# Matching a two-helix minibinder to a mixed surface on a NUDIX hydrolase

## The site and the starting binder

The target is a NUDIX hydrolase from Actinomycetes, a member of a family that typically cleaves nucleoside diphosphates linked to another group. The site poses a mixed chemical problem: nonpolar side chains lie beside acidic and basic ones, and exposed loop backbone offers further hydrogen-bonding groups. A binder must cover the greasy surface without leaving charged or polar groups poorly matched.

Target sequence: MSERGAPGTHDYRTVASREIFDGRVVRLRVDTLTMPGGGTADREICGHDDAVAVIALDDDDRITLVRQYRHAVGERLWELPAGLCDVDGEEPLATARRELAEETGLEAEHWRPVIEMVPSPGFCTERVHVYLATGLRQVERPEAEHEEADMEVARMPFAEAVDAVLDGRIVNGIAVAGILAAHSVIDRS

Starting binder sequence: MNFFEEMMMEIEAARQTVQNDPELSPEQKRSLFMALAMIAAMLERYGRSRRRRNRRRRRRGRRR

In silico complex, binder last:
């Protein structure tokens, strides 16, 4: 009997793969797999680029958050600085540095991974890479950075952000998971 | 055209490609259509069209 429950092991093998669509943002394919019980099955896989999100903490233990209007819920939501890994050859950490600077004007001296999430494993290949960034400094950015969206940037005491998650004032899923994971990581240190 | 508009155009192009694929079963087409709708919804989560516009959009279809 195979060792069921060991992380990362499985009895599936991809024996064929056909690309259906390969776009800049969206990729579709059909994989043919051998099944553990025998035979084969097709699986339709879609994906977009991985994403990154950043827990940026300053020396006063304040987290930098962005706020965006989300019409589906009719509210401005607090969110982590985040973006897609949409530059060919760029590693997730490099994307995280770039997105932090672009959205907030911050650079950070120290970076460490916090968690990875697979938000929709039933059909989508996306991973979200969450980093903790410390040793922050504000870099001067021209007003021509074209803040053409209604995004707001603010700093919040980290303990307040944790409380906001727990009492429903921060409800963006990546922010909830990232803030609580960072809290757990920092608390264990 | 902003990143969100480009994304939605690409999703529609993907839908048309799926629709017109002669080797996909009707069930496979339905599965892929559902996945495309879900991706469109997921990408809204990031609100990424503004960052693309802020980086001066790359031009599609540029000749060489």
């Amino acid at each position: 009997m195979s060792e069921r429950g060991a992380p990362g092991t499985h009895d599936y093998r991809t024996v064929a793969s056909r690309e259906i669509f390969d776009g800049r943002v969206v990729r579709l394919r059909v994989d043919t797999l051998t099944m553990p019980g025998g035979g084969t099955a097709d699986r339709e896989i879609c994906g977009h680029d991985d994403a990154v999100a950043v827990i940026a903490l300053d020396d006063d233990d304040r987290i930098t958050l962005v706020r965006q209007y989300r019409h589906a819920v009719g509210e401005r939501l607090w969110e982590l600085p985040a973006g897609l890994c949409d530059v060919d050859g760029e590693e997730p950490l490099a994307t995280a540095r770039r997105e932090l600077a672009e959205e907030t004007g911050l650079e950070a001296e120290h970076w460490r991974p916090v968690i990875e999430m697979v938000p929709s494993p039933g059909f989508c290949t996306e991973r979200v890479h969450v980093y903790l960034a410390t040793g922050l400094r504000q870099v001067e950015r021209p007003e021509a950075e074209h803040e053409e969206a209604d995004m707001e940037v603010a700093r919040m005491p980290f303990a307040e952000a944790v409380d906001a998650v727990l009492d429903g004032r921060i409800v963006n899923g990546i922010a909830v998971a990232g803030i609580l994971a960072a809290h757990s990581v920092i608390d264990r240190s | 055209m902003n990143f969100f508009e480009e994304m939605m155009m690409e999703i529609e192009a993907a839908r048309q490609t799926v629709q017109n694929d002669p080797e996909l079963s009707p069930e496979q087409k339905r599965s892929l259509f559902m996945a495309l709708a879900m991706i469109a919804a997921m990408l809204e989560r990031y609100g990424r069209s503004r960052r693309r516009r802020n980086r001066r959009r790359r031009r599609r279809g540029r000749r060489r």

The binder is a 64-residue minibinder with two helices and an arginine-rich tail. In its modelled complex, helix 1 lies along the target's Phe21 and the loop from Gly23 to Val26. Helix 2 crosses the strands around Leu28, Glu44 and Cys46, then continues towards Leu84 and Ile174. The structures are computed models, and whether a substitution strengthens, weakens or maintains binding is also a computed judgement, not a measurement.

## Helix 2 over the central strands

The first mutant carries L32F. In the parent, the binder's Leu32 packs against the target's Glu44. The mutant is predicted to bind about as well as the parent, which is retained. Phe32 reaches Ile20, Leu28, Val30 and Cys46 as well as Glu44, while the binder's Phe3 loses its packing on Val25. The larger aromatic ring probably accounts for the wider contact, but the contacts do not show why this brings no predicted gain.

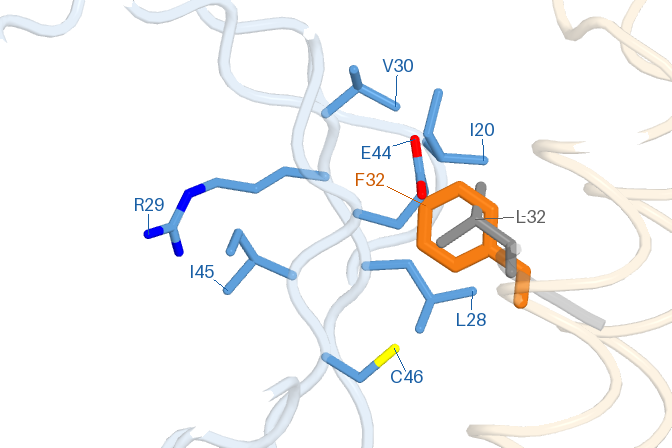
Close-up of L32F, with the old side chain in gray, the new one in orange and target residues including Ile20, Leu28, Val30, Glu44 and Cys46 in blue. The close-ups each come from a single predicted structure, whose polar contacts are dashed; some don't hold up in repeat predictions, and the text doesn't count them.

L43N changes a helix 2 residue that packs on the target's His48 and Leu84. Predicted binding is essentially unchanged, so Leu43 stays. Asn43 forms a hydrogen bond to His48 but no longer packs on Leu84. A polar contact may be compensating for a lost nonpolar one.

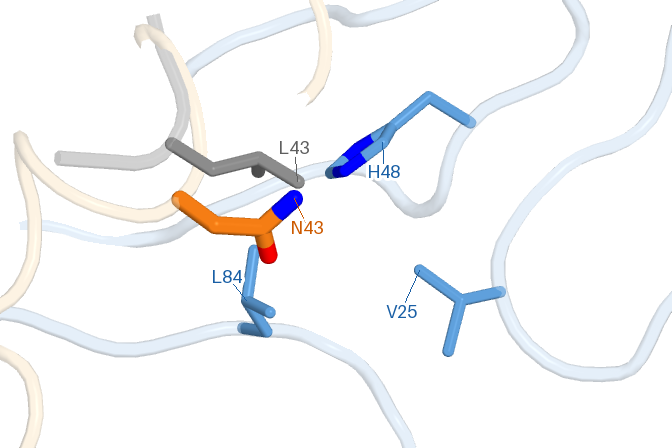
Close-up of L43N beside the target's Val25, His48 and Leu84.

## Helix 1 and the tail

Two substitutions come together in the next mutant, E6S and R53E. The binder's Glu6, on helix 1, forms a salt bridge with the target's Arg24, whereas Arg53, in the tail, has no steady target contact. The pair is predicted to leave binding much as it was, and neither substitution is kept. Ser6 makes no steady contact, and Glu53 packs on Asp86 while sitting near the like charges of Asp86 and Glu102. Elsewhere, the binder's Arg52 gains a salt bridge with Glu103. That gain may offset the lost Arg24 pairing, though the separate effects cannot be told apart.

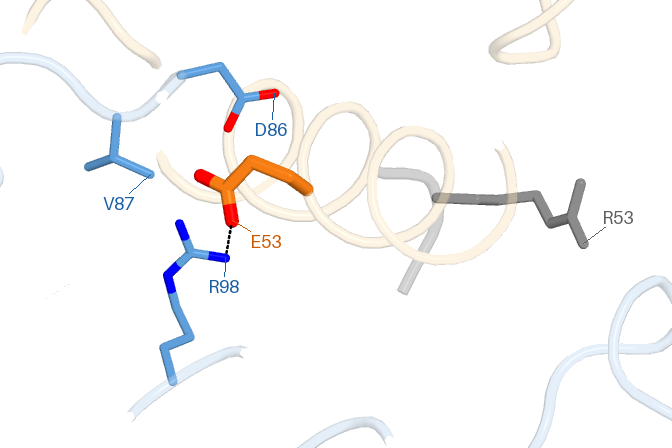
Close-up of R53E, with the old binder laid onto the new pose, near the target's Asp86, Val87 and Arg98.

## Helix 2 beside His48 and Ser120

L43Y returns to the leucine that packs on the target's His48 and Leu84. The mutant is predicted to match the parent, which again remains in place. Tyr43 has no steady target contact. With both Asn and Tyr tolerated in the predictions, the leucine's packing probably contributes little that the rest of the interface cannot cover.

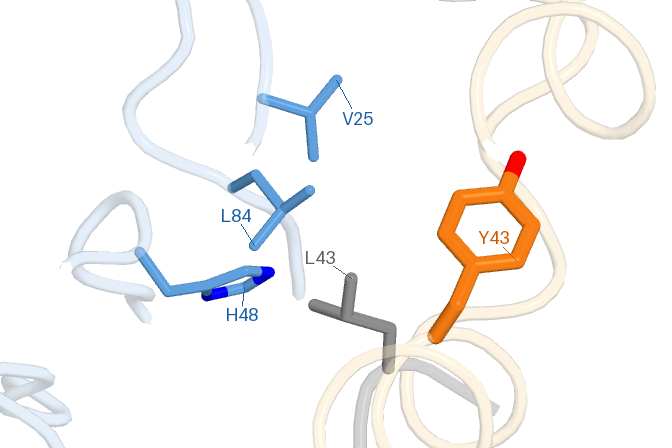
Close-up of L43Y beside the target's Val25, His48 and Leu84.

One turn of helix 2 also places Met42 against the target's Ser120, and M42Q replaces that nonpolar side chain with a polar one. This mutant is predicted to bind more tightly than the parent, so Gln42 is carried forward. Gln42 forms hydrogen bonds to His48, Ser120 and Glu126. A likely reason is that an amide suits these polar neighbours better than a thioether side chain does.

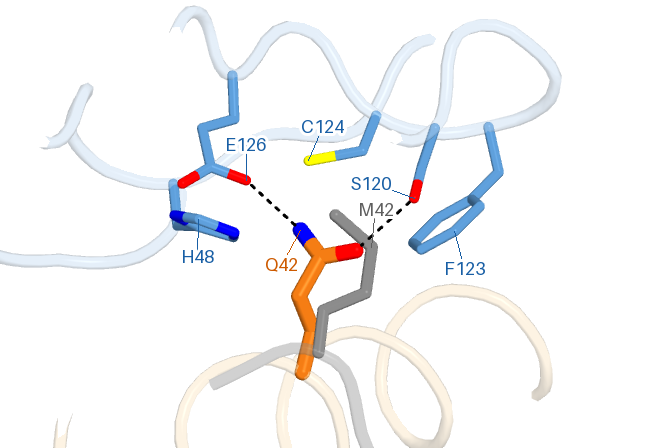
Close-up of M42Q beside the target's His48, Ser120, Phe123, Cys124 and Glu126.

## The tail, helix 1 and the end of helix 2

In the tail, R57M alters an arginine that only grazes the target's Arg24. Binding is predicted to hold steady, and the parent is unchanged. Met57 makes no steady contact, while the binder's Arg50 gains a salt bridge with Asp86. The small role of the original side chain probably explains why its loss is tolerated.

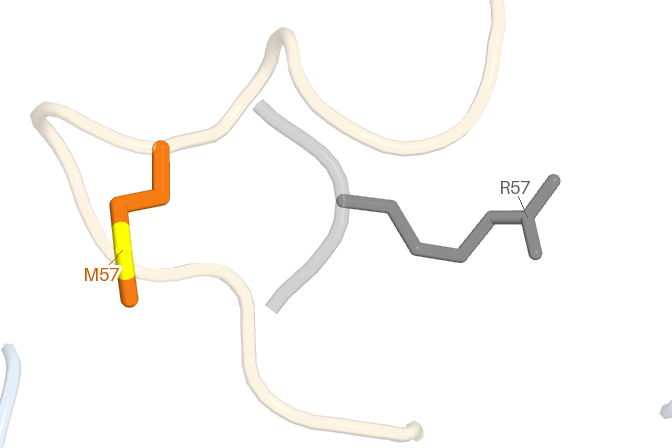
Close-up of R57M, with the old binder laid onto the new pose and no target residue close enough to be drawn.

Glu10, on helix 1, packs along the target's Phe21, Gly23, Arg24 and Val25, and its side chain hydrogen-bonds to the backbone of Arg24, Val25 and Val26. E10N swaps the acid for a neutral amide. The prediction shows no clear change in binding, so Glu10 remains. Asn10 keeps the backbone hydrogen bonds at Val25 and Val26 but loses the one at Arg24. The retained polar contacts may be enough to maintain binding.

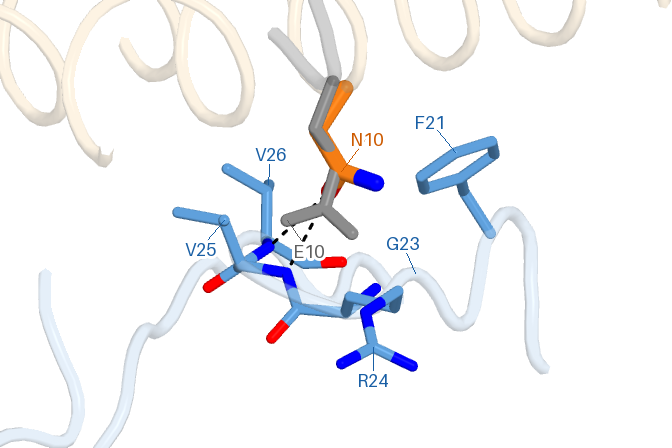
Close-up of E10N along the target's Phe21, Gly23, Arg24, Val25 and Val26.

Near the end of helix 2, R51K replaces an arginine that has only slight contact with the target's Met151. The mutant is predicted to be equivalent to the parent, and Arg51 stays. Lys51 makes an equally slight contact with Pro142. Positive charge is conserved at a position with little contact, which fits the flat response.

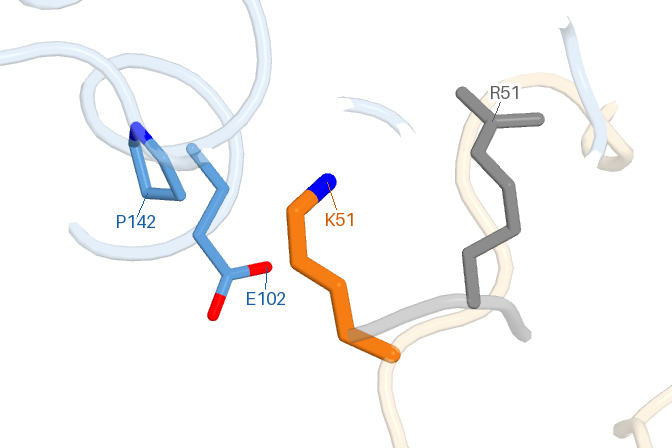
Close-up of R51K, with the old binder laid onto the new pose, near the target's Glu102 and Pro142.

R53L and R55T are introduced together in the tail. Arg53 lightly touches the target's Asp86, and Arg55 has no steady contact. Predicted binding does not shift appreciably, and both arginines are retained. Leu53 packs on Val25, Thr55 remains without steady contact, and the binder's Arg57 now packs on Arg24. Leu53 suits nonpolar Val25, but the contacts do not explain why this fails to help.

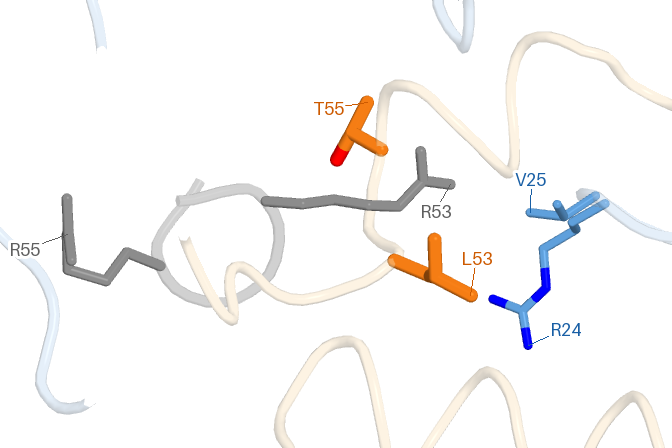
Close-up of R53L and R55T, with the old binder laid onto the new pose, near the target's Arg24 and Val25.

Another double mutant joins E10D on helix 1 to R50M on helix 2. Glu10 has the packing and backbone hydrogen bonds already described, while Arg50 has no steady target contact. Together they are predicted to improve binding, and both enter the new parent. Asp10 keeps hydrogen bonds to the backbone of Arg24, Val25 and Val26, and Met50 packs on Leu84. The nonpolar match at Leu84 is one plausible contributor, but no mutant separates it from the shorter acid at position 10.

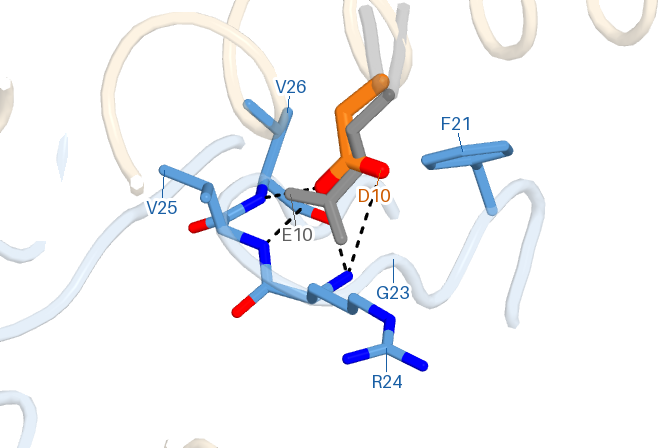
Close-up of E10D along the target's Phe21, Gly23, Arg24, Val25 and Val26.

## Along helix 2, from Cys46 to the acidic helix

Y46N removes an aromatic side chain that packs on the target's Ala51, Ala82, Gly83, Leu84, Glu126 and Ile174 and also hydrogen-bonds to Glu126. The substitution is predicted to impair binding, and Tyr46 is kept. Asn46 only brushes Arg70 and Glu126, and the binder's Leu43 loses its packing on Leu84. The smaller, polar side chain probably cannot replace the tyrosine's broad nonpolar contact.

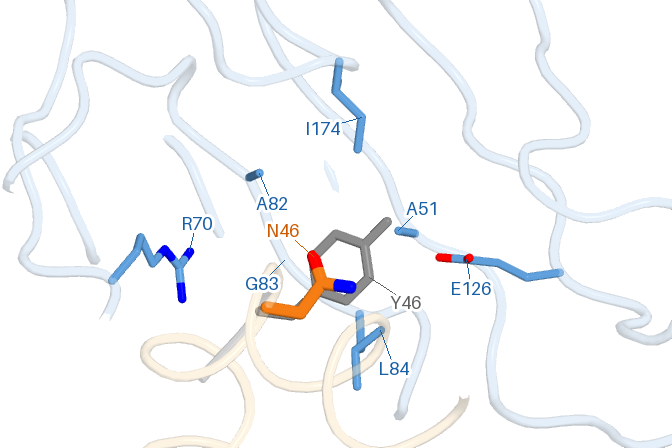
Close-up of Y46N among the target's Ala51, Arg70, Ala82, Gly83, Leu84, Glu126 and Ile174.

With S49A, the residue changed is a serine hydrogen-bonded to the target's Glu99. The mutant is predicted to bind no better and no worse, so the parent stands. Ala49 packs on Gly83 instead, and the binder's Arg52 gains a hydrogen bond to the backbone of Ala82. These new contacts may make up for the lost one at Glu99.

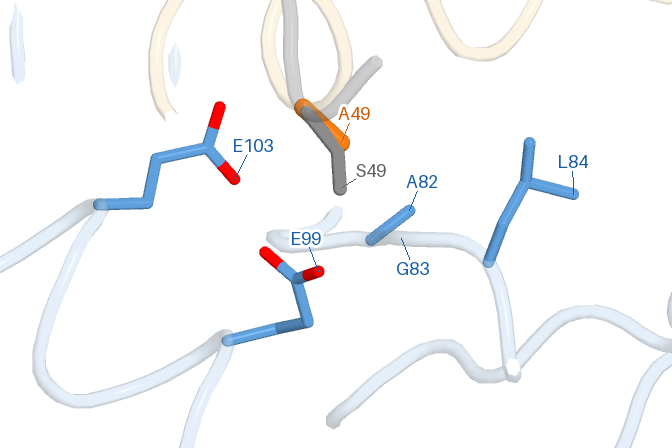
Close-up of S49A near the target's Ala82, Gly83, Leu84, Glu99 and Glu103.

A35Q and N54V are tested as a pair. Ala35, on helix 2, packs on the target's Cys46, and Asn54, in the tail, has no steady contact. Their combined effect on predicted binding is negligible, and neither is adopted. Gln35 hydrogen-bonds to the backbone of Glu44 and Cys46 and also packs on Phe123, whereas Val54 stays out of steady contact. Met50 meanwhile loses its packing on Leu84, so a local gain may be cancelled elsewhere.

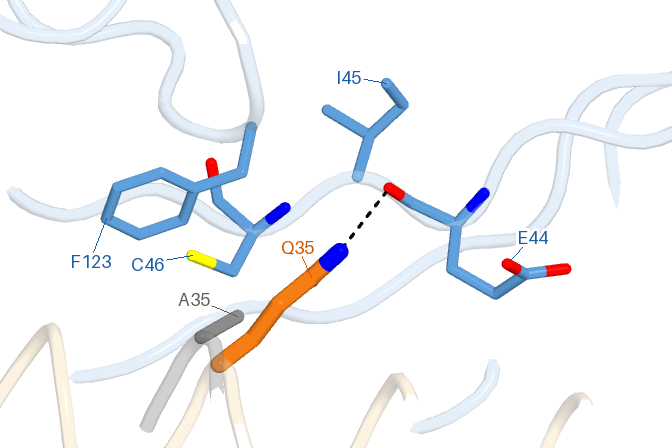
Close-up of A35Q beside the target's Glu44, Ile45, Cys46 and Phe123.

R48K accompanies R57W. Arg48 packs on the target's Gln68, forms salt bridges with Glu79 and Glu103, and hydrogen-bonds to the backbone of Leu80, but it also lies near the like charge of Arg70. Arg57 slightly touches Val87. The double mutant is predicted to perform like the parent, which is not replaced. Lys48 packs on Gln68 and Met151 without the salt bridges, and Trp57 still only touches Val87. Losing the attraction to the glutamates may be balanced by relief from Arg70.

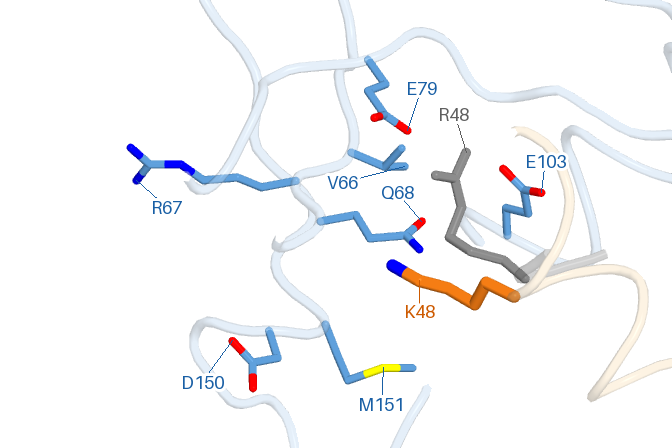
Close-up of R48K near the target's Val66, Gln68, Glu79, Glu103 and Met151.

The next pair, R48A and R58L, removes the same Arg48 contacts and alters a tail arginine with no steady contact. No meaningful change in binding is predicted, and the parent persists. Ala48 has only slight contacts, including Gln68 and Glu103, and Leu58 has no steady one. The binder's Arg56 gains a salt bridge with Asp86, which may help compensate for the lost charge pairing.

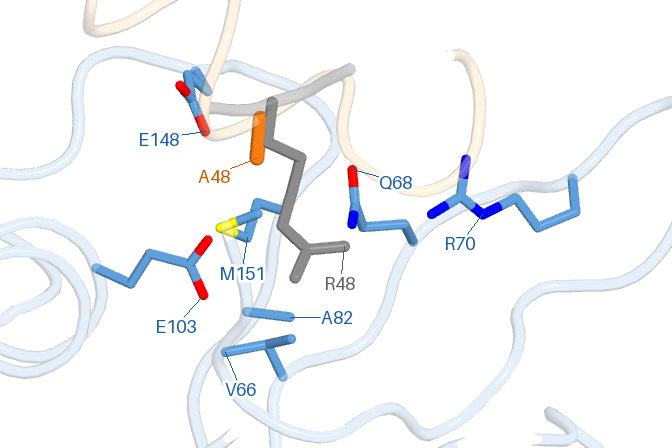
Close-up of R48A, made alongside R58L, near the target's Gln68, Arg70, Glu103, Glu148 and Met151.

R51N changes an arginine that has no steady target contact in the current parent. Predicted binding stays level, and Arg51 is retained. Asn51 also lacks a steady contact. The result fits a side chain that takes little part in the interface.

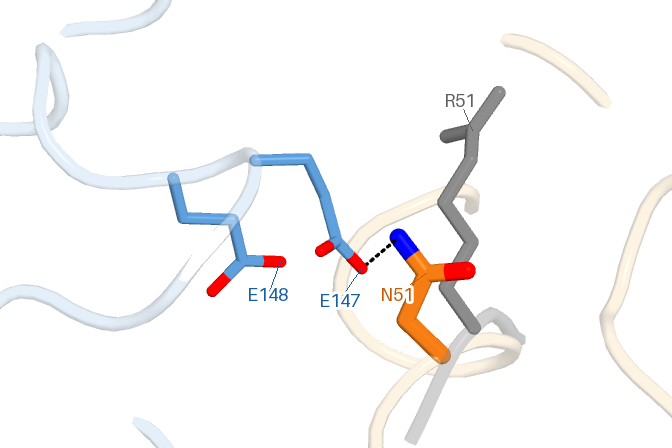
Close-up of R51N near the target's Glu147 and Glu148.

R48A now appears alone, removing the arginine's salt bridges to Glu79 and Glu103 along with its nearness to Arg70. Again the mutant is predicted to be on a par with the parent, which remains. Ala48 barely meets Glu148 and Met151. This isolates the substitution from R58L and supports the view that Arg48's favourable and unfavourable charge contacts roughly balance.

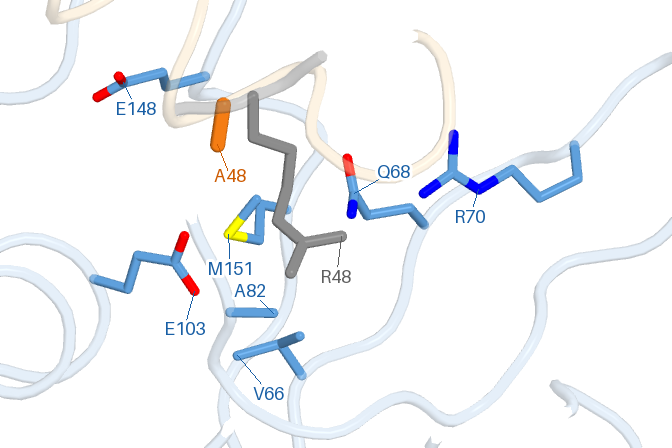
Close-up of R48A as a single substitution near the target's Gln68, Arg70, Glu103, Glu148 and Met151.

R48S and R51Q jointly replace the same Arg48 and the noncontacting Arg51. The pair is predicted to neither strengthen nor weaken binding, so the parent is kept. Ser48 hydrogen-bonds to Gln68, while Gln51 has no steady contact. A small polar side chain appears sufficient beside Gln68, in line with the other replacements at position 48.

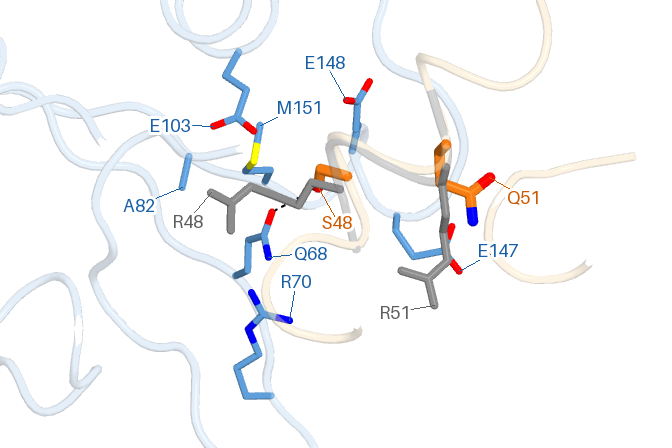
Close-up of R48S and R51Q near the target's Gln68, Arg70, Glu103, Glu147 and Met151.

## The complete interface

The best design overall carries M42Q, E10D and R50M, and it is predicted to bind more tightly than the starting binder.

Final binder sequence: MNFFEEMMMDIEAARQTVQNDPELSPEQKRSLFMALAMIAAQLERYGRSMRRRNRRRRRRGRRR

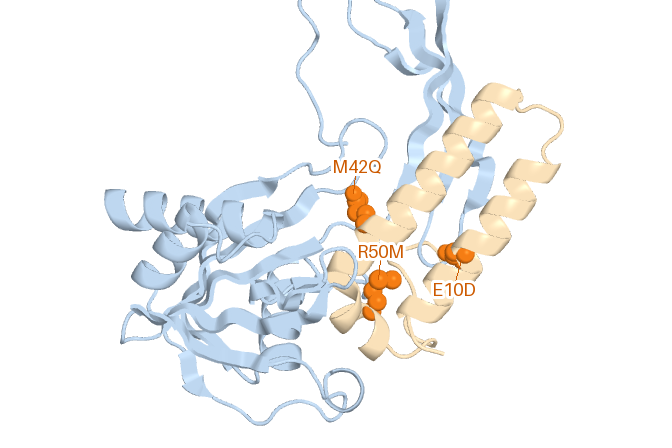
The whole final complex, with the target in pale blue, the binder in pale orange and the side chains that differ from the start shown as orange spheres.

## What this target wants from a binder

The predictions favor a large aromatic side chain at binder position 46, where Tyr46 covers the target's nonpolar surface around Ala51, Leu84 and Ile174 and also reaches Glu126. A small polar replacement such as asparagine is best avoided there. At position 42, they favor a polar side chain able to hydrogen-bond with His48, Ser120 and Glu126, as glutamine does.

Position 10 faces the backbone of the loop from Arg24 to Val26, and position 50 can reach Leu84. Aspartate at the first and methionine at the second are favored as a pair; their individual contributions remain unresolved. Asparagine at position 10 appears neutral when it replaces glutamate.

Elsewhere the predictions are more permissive. Position 43 tolerates leucine, asparagine or tyrosine, and position 48 does not require arginine despite its salt bridges. Position 51 also accepts several polar or charged side chains. Added contacts are therefore a poor guide on their own: L32F gains nonpolar contacts without a predicted benefit. The better-supported approach is to preserve Tyr46 and match polar groups where the target supplies partners.